# Substitutions in a minibinder against an L,D-transpeptidase

The target is an L,D-transpeptidase from Candidatus Comchoanobacteraceae.

Target sequence: MHSLKKNESCIFILGRIQELRLCHQGQILKYPISTAKRGYGEQHNSFKTPRGWHYVRAIIGKEQPINTFFKARRPSNLSQDISGRILWLCGLESHNHTPQQHSMLRYIYIHGTPRKFLKTPSSIGCINMYNQDIAALCQKIPRYCKVFIDGEE

Starting binder sequence: MKTLDEVFEEFEKSGRTDPDEIARLISAAFDADEKEEGLRPPSTVMSDRRSKLLNRHGRQFVRLVQ

The predicted pose of the binder on its target:
């Protein structure tokens, strides 16, 4: 039996039901999310949420209060759509890591928002979470946590 | 000593459908490539073979929990 203890955390984005599932220490935790209103796709400027395997290349804002607003990945005193934490994603598959279909260069995040999305697709590509939820998520995931994004169709 | 590919094959043949175990095997597959390098990010994209394998199991997890 090989060891599984070090990397027992993995994120699954369930696009059909707008839920994030975190597998962590033998448990599956659930958080409501909101993905792109226009659906799933990898193309630059499509305003769609990219599919497949990714990893969290950077976590921004862990040192800030959980309702902190962000502009251009920096804390802001002004109300913004992006808040809480920013998990910047990078693709691990050819279809989400090529120049025309590059999740990282499209600035695809899992990020907090003060907006009440009610598990309804409403973003322009990113994956939204409520601020309390993404703060809890960030306390549990390892560096470079893997993320599977499952979209319909 | 078994490879991760052999572990996935044995899991599939066992008929087990525990989503926790699928998630653990997926995490182990990623960790095997990064384990000796610590907290560094993956250097390259996955091979087509690995990508197809991990996509299949990622979708299996999704089916089992939704």
């Amino acid at each position: 039996m090989h060891s599984l203890k070090k990397n027992e955390s993995c994120i699954f984005i369930l696009g059909r039901i707008q839920e994030l599932r975190l597998c962590h220490q033998g448990q599956i935790l659930k958080y409501p999310i909101s993905t792109a209103k226009r659906g799933y796709g990898e193309q630059h400027n499509s305003f769609k949420t990219p599919r497949g395997w990714h990893y969290v290349r950077a976590i921004i804002g862990k040192e800030q209060p959980i309702n902190t607003f962000f502009k251009a990945r920096r804390p802001s005193n002004l109300s913004q759509d992006i808040s809480g934490r920013i998990l910047w994603l990078c693709g691990l598959e050819s279809h989400n890591h090529t120049p025309q279909q590059h999740s990282m260069l499209r600035y695809i995040y899992i990020h907090g928002t003060p907006r009440k999305f009610l598990k309804t697709p409403s973003s322009i590509g990113c994956i939204n979470m409520y601020n309390q939820d993404i703060a809890a998520l960030c306390q549990k995931i390892p560096r470079y946590c893997k993320v599977f994004i499952d979209g319909e169709e | 000593m078994k490879t991760l590919d052999e572990v996935f094959e044995e899991f599939e043949k066992s008929g087990r459908t525990d989503p926790d175990e699928i998630a653990r095997l997926i995490s182990a597959a990623f960790d095997a490539d990064e384990k000796e390098e610590g907290l560094r990010p993956p250097s390259t994209v996955m091979s087509d073979r690995r990508s197809k394998l991990l996509n299949r199991h990622g979708r299996q997890f999704v089916r089992l929990v939704q």

All structures and binding changes described here are computed predictions, not experimental observations.

## Helix 2 and the end of helix 3

Round 1 introduces Asp31Thr and Lys35Glu into helix 2 of the starting design, the initial lead. Asp31 rests against the target's Asn7 and hydrogen-bonds to it, while Lys35 has no stable partner on the target. In essence, the pair leaves predicted binding as it was. Thr31 retains a hydrogen bond to Asn7, and Glu35 likewise stays clear of the target. A small polar residue may suffice at position 31, and the charge reversal probably lies too far from the interface to matter. Neither substitution is kept.

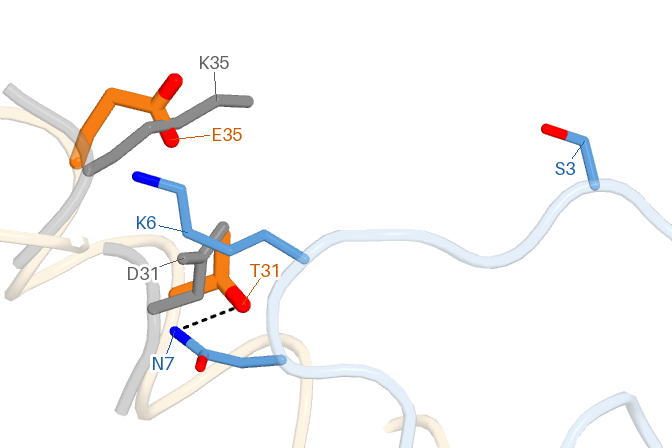
Asp31Thr and Lys35Glu near the target's Ser3, Lys6 and Asn7, with old side chains in gray, new ones in orange and target residues in blue. These views use one predicted model apiece and draw its polar contacts as dashes; some don't hold up in repeat predictions, and the text doesn't count them.

Round 2 combines Leu25Val in helix 2 with Phe61Ser in helix 3. Leu25 makes no lasting target contact, whereas Phe61 lies against the target's Phe12, Cys23 and Ile28. Predicted binding after these substitutions is much weaker, and the pair is dropped. The variant cannot be placed on the target with confidence. Serine would leave a hydrophobic patch largely uncovered, although Val25, a poorer helix former than leucine, could also disturb the binder's fold.

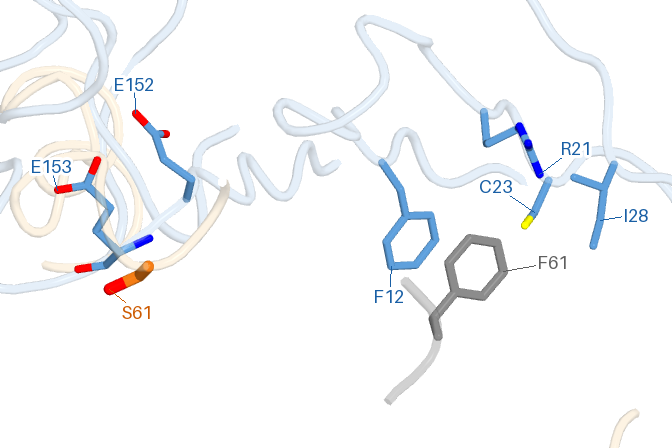
Phe61Ser, overlaid on the earlier design's pose, with the target's Phe12, Arg21, Cys23 and Ile28.

Round 3 tests Arg24Lys and Gln66Lys. Arg24 only grazes the target's Gly26, and the C-terminal Gln66 leans on the target's Ile17. The predicted call is far worse, and the current lead stands. Lys24 brushes the target's Met1, while Lys66 brings a positive charge close to the target's Arg16. That repulsion is a plausible cause, though its effect is not separated from the change at position 24.

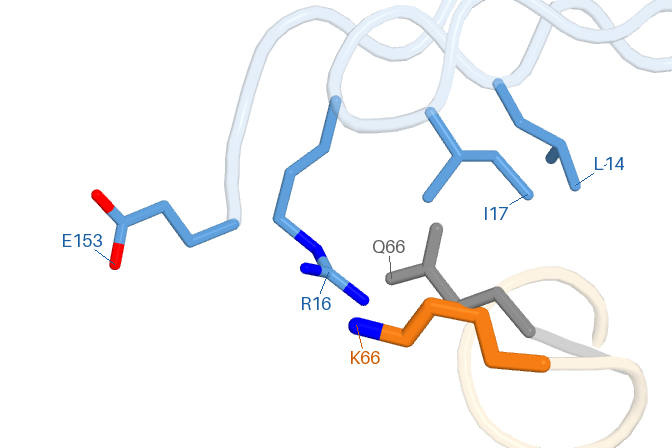
Gln66Lys beside the target's Leu14, Arg16 and Ile17.

Round 4 makes Pro19Met and Ala28Leu in helix 2. Pro19 touches the target's Ile28, and the binder's own Ala28 has no regular target contact. Applied to this binder, the pair yields a much looser predicted complex and is discarded. No reliable binding mode emerges, so contacts cannot explain the result. Proline may help define the start of the helix, or leucine may crowd the binder's own structure.

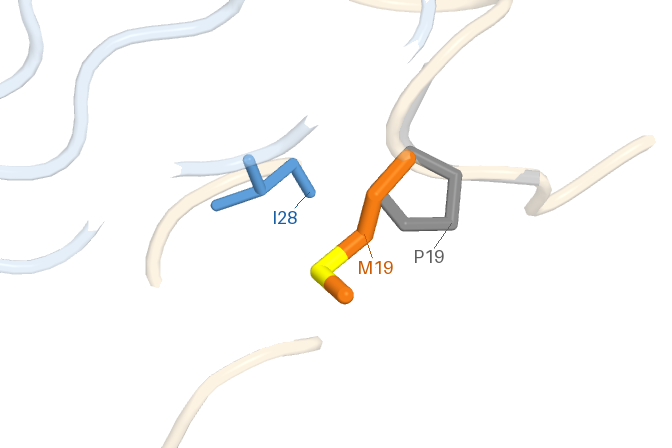
Pro19Met next to the target's Ile28.

Round 5 pairs Glu34Asp with Gly58Ala. Glu34 forms a salt bridge with the target's Lys146, and Gly58, in helix 3, just reaches the target's Phe12, Trp53 and Phe148. The net effect is to leave predicted binding about where it was. Asp34 preserves the salt bridge, and the methyl group of Ala58 settles against Trp53 and Phe148. Elsewhere, the binder's Val65 and Gln66 gain contact with the target's Leu14 and Arg16, respectively, while its Pro19 loses Ile28 and its Phe30 loses Leu92. These gains and losses may cancel. The current lead is unchanged.

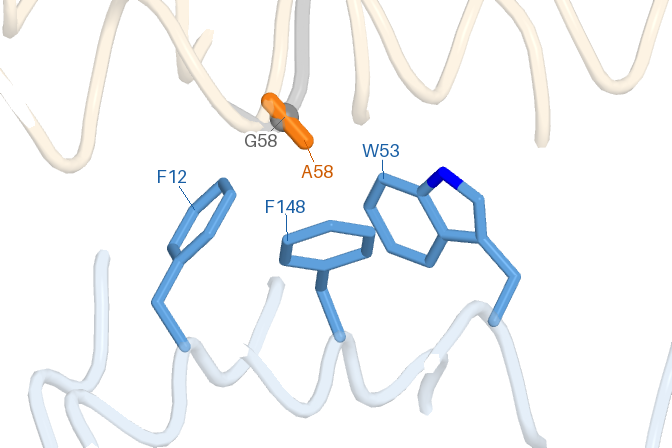
Gly58Ala facing the target's Phe12, Trp53 and Phe148.

## The connecting loop and helix 2

Round 6 places Arg40Met and Pro42Ile in the loop between helices 2 and 3. Arg40 skims the target's Tyr144, and Pro42 sits against the target's Tyr55 and Leu92. Binding after the change is computed to be far weaker, and neither substitution is retained. The model finds no dependable placement. Proline restricts the backbone, so its removal could unsettle the loop, but Arg40Met may contribute as well.

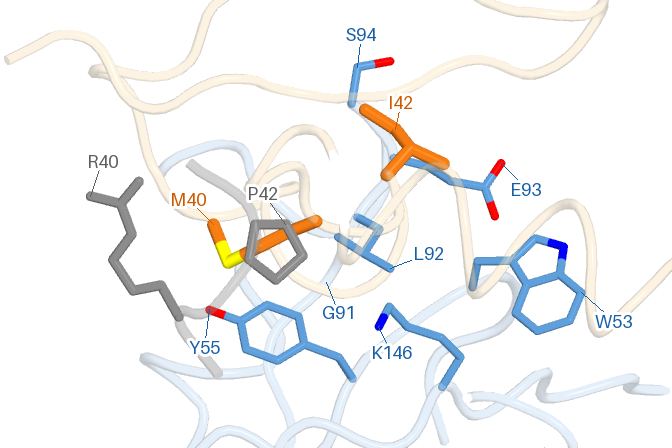
Pro42Ile and Arg40Met, superposed on the earlier design's pose, near the target's Trp53, Tyr55, Leu92 and Glu93.

Round 7 again uses Arg40Met, now with Ile26Trp. Ile26 lies against the target's Phe12 and Trp53. The predicted verdict is much worse, so the current lead remains. Trp26 touches the same aromatic residues, and Met40 has no settled contact. The binder's Gln66 gains the target's Leu14, but its Phe30, Pro41 and Met46 lose Leu92, Tyr55 and Glu93, respectively. The bulky indole may push the neighboring interface out of position. However, Arg40Met is common to this round and the previous one, and could be costly in itself.

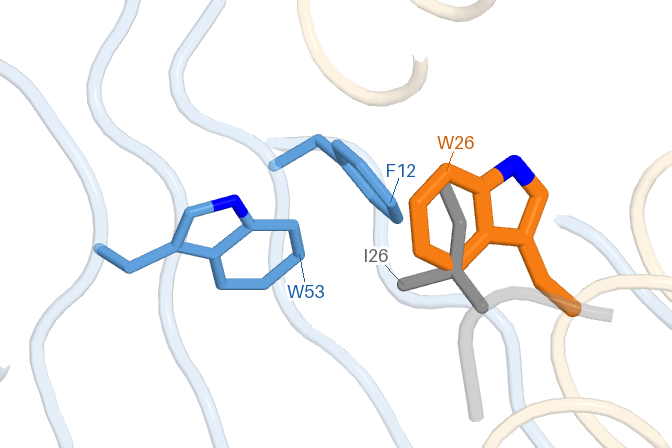
Ile26Trp against the target's Phe12 and Trp53, with the old binder overlaid on the new pose.

Round 8 introduces Asp20Ile and Pro41Leu. Asp20, early in helix 2, touches the target's Ile28, while Pro41 contacts the target's Tyr55 and Tyr144. Together they yield a binder predicted to hold the target more tightly, and this variant becomes the current lead. Ile20 covers the target's Gly26 as well as Ile28, and Leu41 keeps Tyr144 but gives up Tyr55. A branched hydrocarbon probably suits the nonpolar Ile28 better than a carboxylate, which is costly to shield from water. The credit cannot be divided between the substitutions.

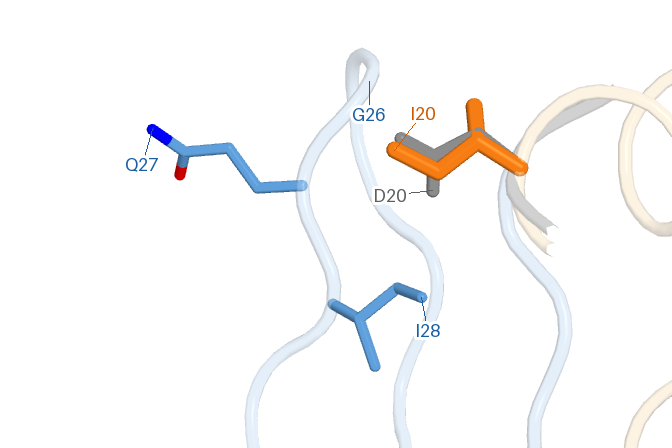
Asp20Ile beside the target's Gly26, Gln27 and Ile28.

Round 9 tests Pro19Ile and Ile26Gln. In the current lead, Pro19 still meets the target's Ile28, and Ile26 the target's Phe12 and Trp53. What the pair does is sharply reduce predicted binding, and it is set aside. The bound arrangement is uncertain. Glutamine would put a polar amide against aromatic rings, which, alongside round 7, suggests that position 26 prefers a hydrophobic side chain of moderate size. Loss of the proline is another possible cause.

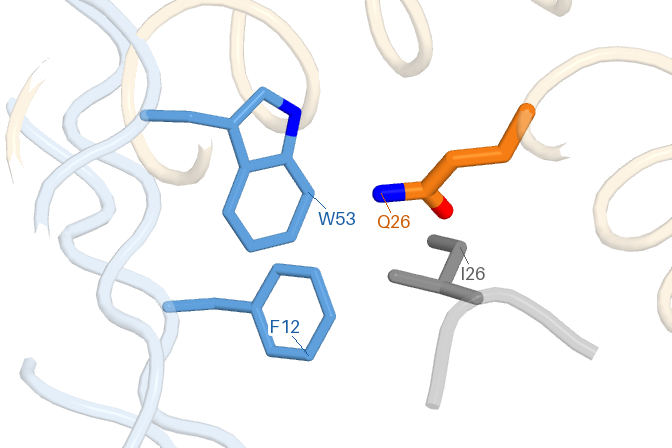
Ile26Gln, laid over the earlier design's pose, with the target's Phe12 and Trp53.

## The surface around the target's Phe12, Trp53 and Phe148

Round 10 alters helix 3 with Gly58Glu and Phe61Trp. Gly58 lies just within reach of the target's Phe12, Trp53 and Phe148, and Phe61 covers the target's Phe12, Cys23 and Ile28. Modelled binding is much weaker afterward, and the current lead holds. No trustworthy complex is obtained. Glutamate would force a long, charged side chain into a close aromatic space, and tryptophan may overfill the site that phenylalanine occupies. Either could account for the loss.

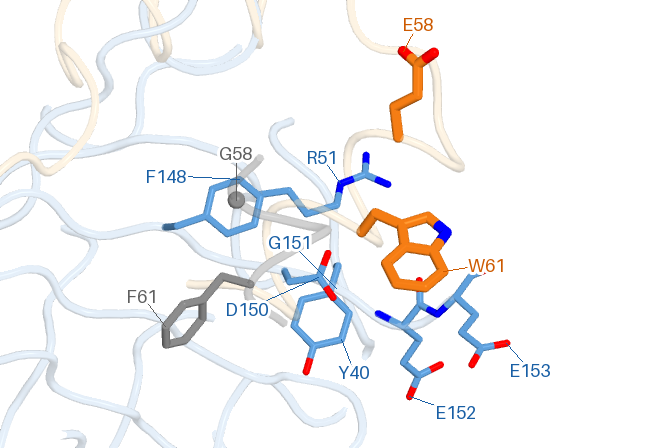
Phe61Trp and Gly58Glu, superposed on the earlier design's pose, with target residues including Arg51, Phe148 and Asp150.

Round 11 combines Ala23Val with Pro42Phe. In the current lead, the binder's Ala23 nestles against the target's Phe12 and Cys23, and the backbone of Pro42 hydrogen-bonds to the target's Tyr55. The prediction comes out far worse, and the pair is not adopted. Here too the binder's position is unresolved. Valine may be too large for a spot where the helix approaches closely, and, as in round 6, replacing Pro42 may alter the loop's shape.

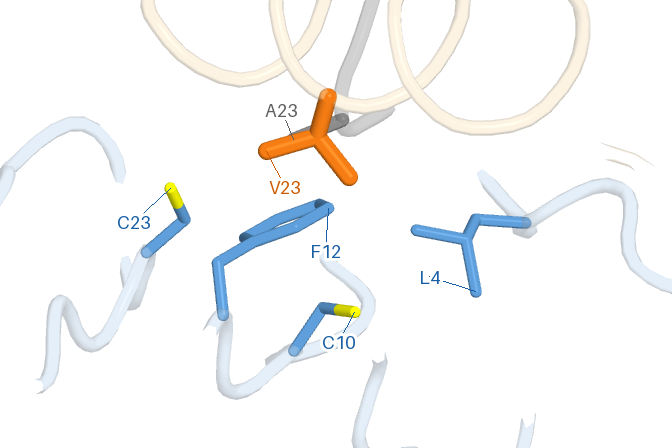
Ala23Val among the target's Leu4, Cys10, Phe12 and Cys23.

Round 12 joins Ser27Met to Gly58Ala. In the current lead, Ser27 touches the target's Glu8, and Gly58 makes only glancing contact with the aromatic cluster. These substitutions yield a tighter predicted binder, which takes over as the current lead. Met27 extends along the target's Asn7, Glu8, Ser9 and Cys10, and Ala58 again meets Trp53 and Phe148. Nearby, the binder's Asp31 gains contact with the target's Lys6 and a hydrogen bond to the Asn7 backbone, and its Glu34 also hydrogen-bonds to Asn7. The flexible methionine may seat helix 2 more fully on this segment, while alanine fills a small gap and favors helical structure. Gly58Ala brought no net gain in round 5, which hints at a role for Met27, but the partner substitution and background differ.

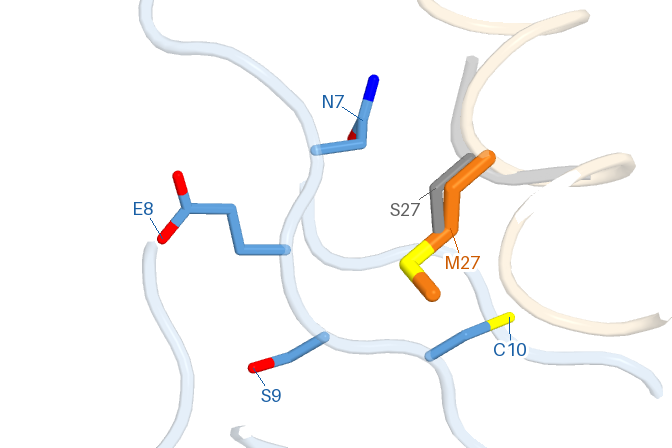
Ser27Met alongside the target's Asn7, Glu8, Ser9 and Cys10.

Round 13 makes Met46Leu in the loop and Ser51Ala in helix 3. Met46 contacts the target's Trp53, Leu92 and Glu93 and shares a backbone hydrogen bond with Leu92, while Ser51 rests on Glu93. Essentially, the pair leaves expected binding unchanged and is not carried forward. Leu46 keeps both its packing and its backbone bond with Leu92 but no longer reaches Trp53 or Glu93. Ala51 still touches Glu93, and the binder's Asn55 loses contact with the target's Phe148. The preserved backbone bond, which needs no particular side chain, may explain this tolerance.

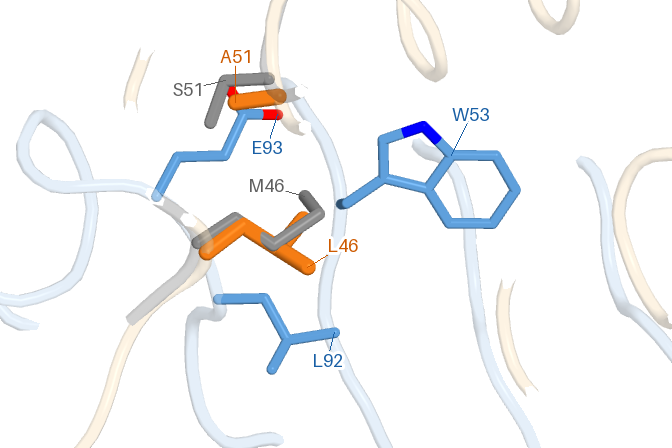
Met46Leu and Ser51Ala near the target's Trp53, Leu92 and Glu93.

## Binder position 30 and the edge of helix 3

Round 14 tests Phe30Ala and Arg59Asp. Phe30 spans the target's Trp53, Leu92 and Lys146, and Arg59 lies against the target's Phe148. Predicted binding after this pair is far weaker, and the current lead is retained. Ala30 makes only marginal contact with Lys146, and Asp59 sits near the like-charged target residue Asp150. The binder's Ala23 also loses Phe12, and its Asp31 loses Lys6 and the bond to the Asn7 backbone. A hydrophobic cavity and charge repulsion are both credible causes.

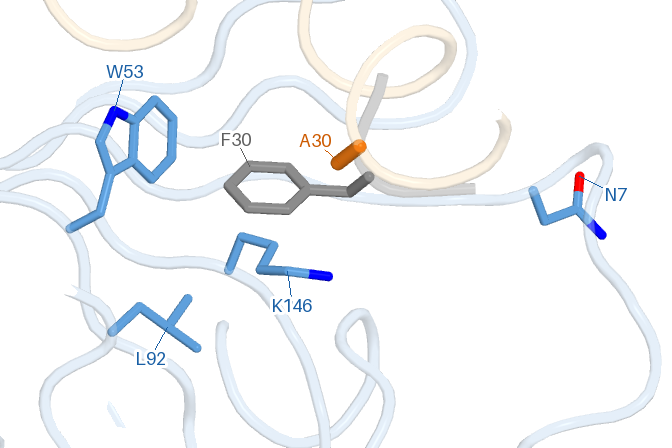
Phe30Ala with the target's Asn7, Trp53, Leu92 and Lys146.

Round 15 pairs Pro19Val with Phe30Leu, replacing the proline beside the target's Ile28 and the ring that bridges Trp53, Leu92 and Lys146. The computed call is worse, though less severely than in round 14, and the pair is rejected. Val19 maintains contact with Ile28, and Leu30 holds Trp53 and Lys146 but misses Leu92. The binder's Ala23 loses Phe12, its Met46 loses Glu93, and its Asp31 loses the bond to the Asn7 backbone. Leucine may only partly fill the space left by the ring, although Val19 could share responsibility.

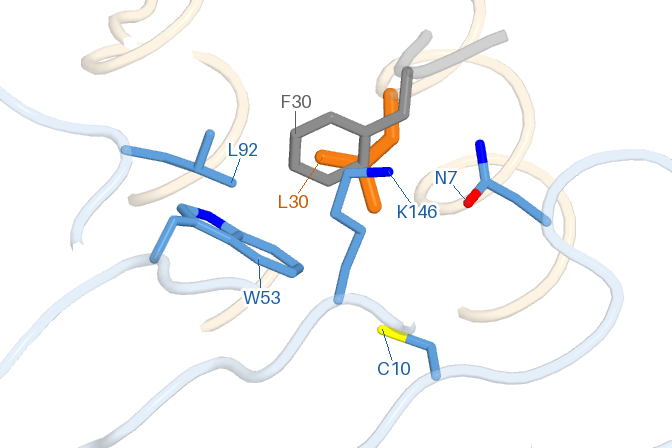
Phe30Leu with the target's Cys10, Trp53, Leu92 and Lys146.

Round 16 introduces Phe30Gln and Gln66Ser, changing that same ring and the terminal residue beside the target's Ile17. The result is a far looser predicted binder, and the current lead stays. Gln30 reaches Trp53 and Lys146 but not Leu92, and Ser66 scarcely meets the target's Leu14 and Ile17. The binder's Ala23, Met27 and Asp31 lose Phe12, Asn7 and Lys6, respectively. A polar amide probably suits this nonpolar site poorly, and the shorter terminal residue may add to the loss. Every Phe30 variant sheds other helix 2 contacts, suggesting that the ring helps position the helix.

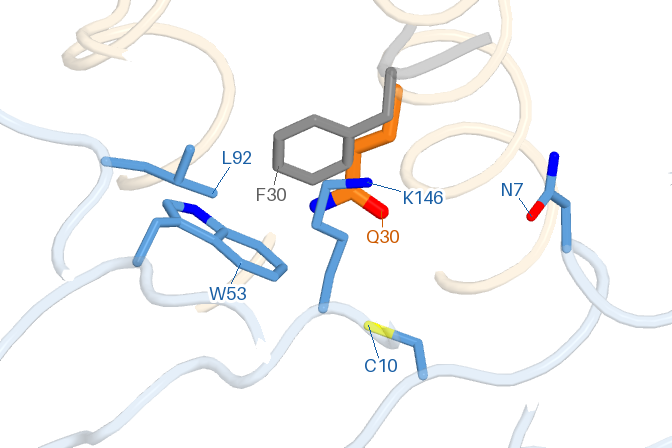
Phe30Gln with the target's Asn7, Trp53, Leu92 and Lys146.

## What the target wants from a binder

The best design overall is that of round 12, carrying Asp20Ile, Ser27Met, Pro41Leu and Gly58Ala. It is predicted to bind far better than the starting design, with a confidently modelled interface.

Final binder sequence: MKTLDEVFEEFEKSGRTDPIEIARLIMAAFDADEKEEGLRLPSTVMSDRRSKLLNRHARQFVRLVQ

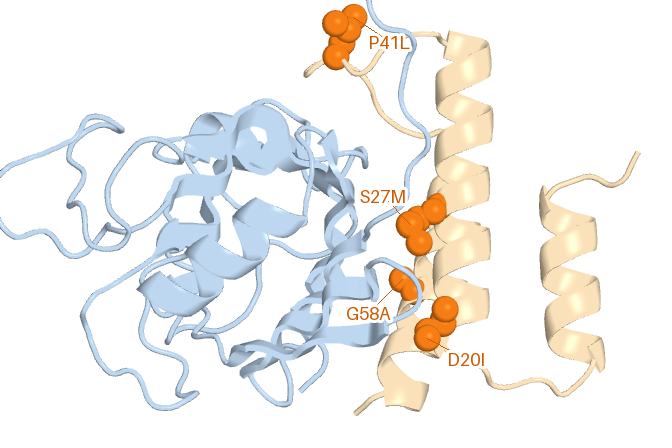
The final complex, with the target in pale blue, the binder in pale orange and side chains that differ from the start as orange spheres.

Because substitutions came in pairs, preferences at individual positions are inferences. The predictions favor closely fitted hydrophobic side chains over the target's Phe12, Cys23, Ile28, Trp53, Leu92 and Phe148. On the binder, this means phenylalanine at 30 and 61, isoleucine at 26, and small residues at 23 and 58. At the margins, they favor Ile20 against the target's Gly26 and Ile28, and Met27 along the target's Asn7 to Cys10. Leu41 accompanies one gain but has no steady target contact in the final complex.

The polar contacts appear more forgiving. A small hydrogen-bonding residue at binder position 31 serves the target's Asn7, an acidic residue at 34 pairs with Lys146, and either methionine or leucine at 46 preserves the backbone bond to Leu92.

The predictions disfavor shrinking the binder's Phe30 or Phe61, placing tryptophan at 26 or 61, and putting polar or charged side chains into the hydrophobic center. They also argue for retaining the binder's Pro19, Arg40 and Pro42, and against positive charge beside the target's Arg16 or negative charge beside its Asp150.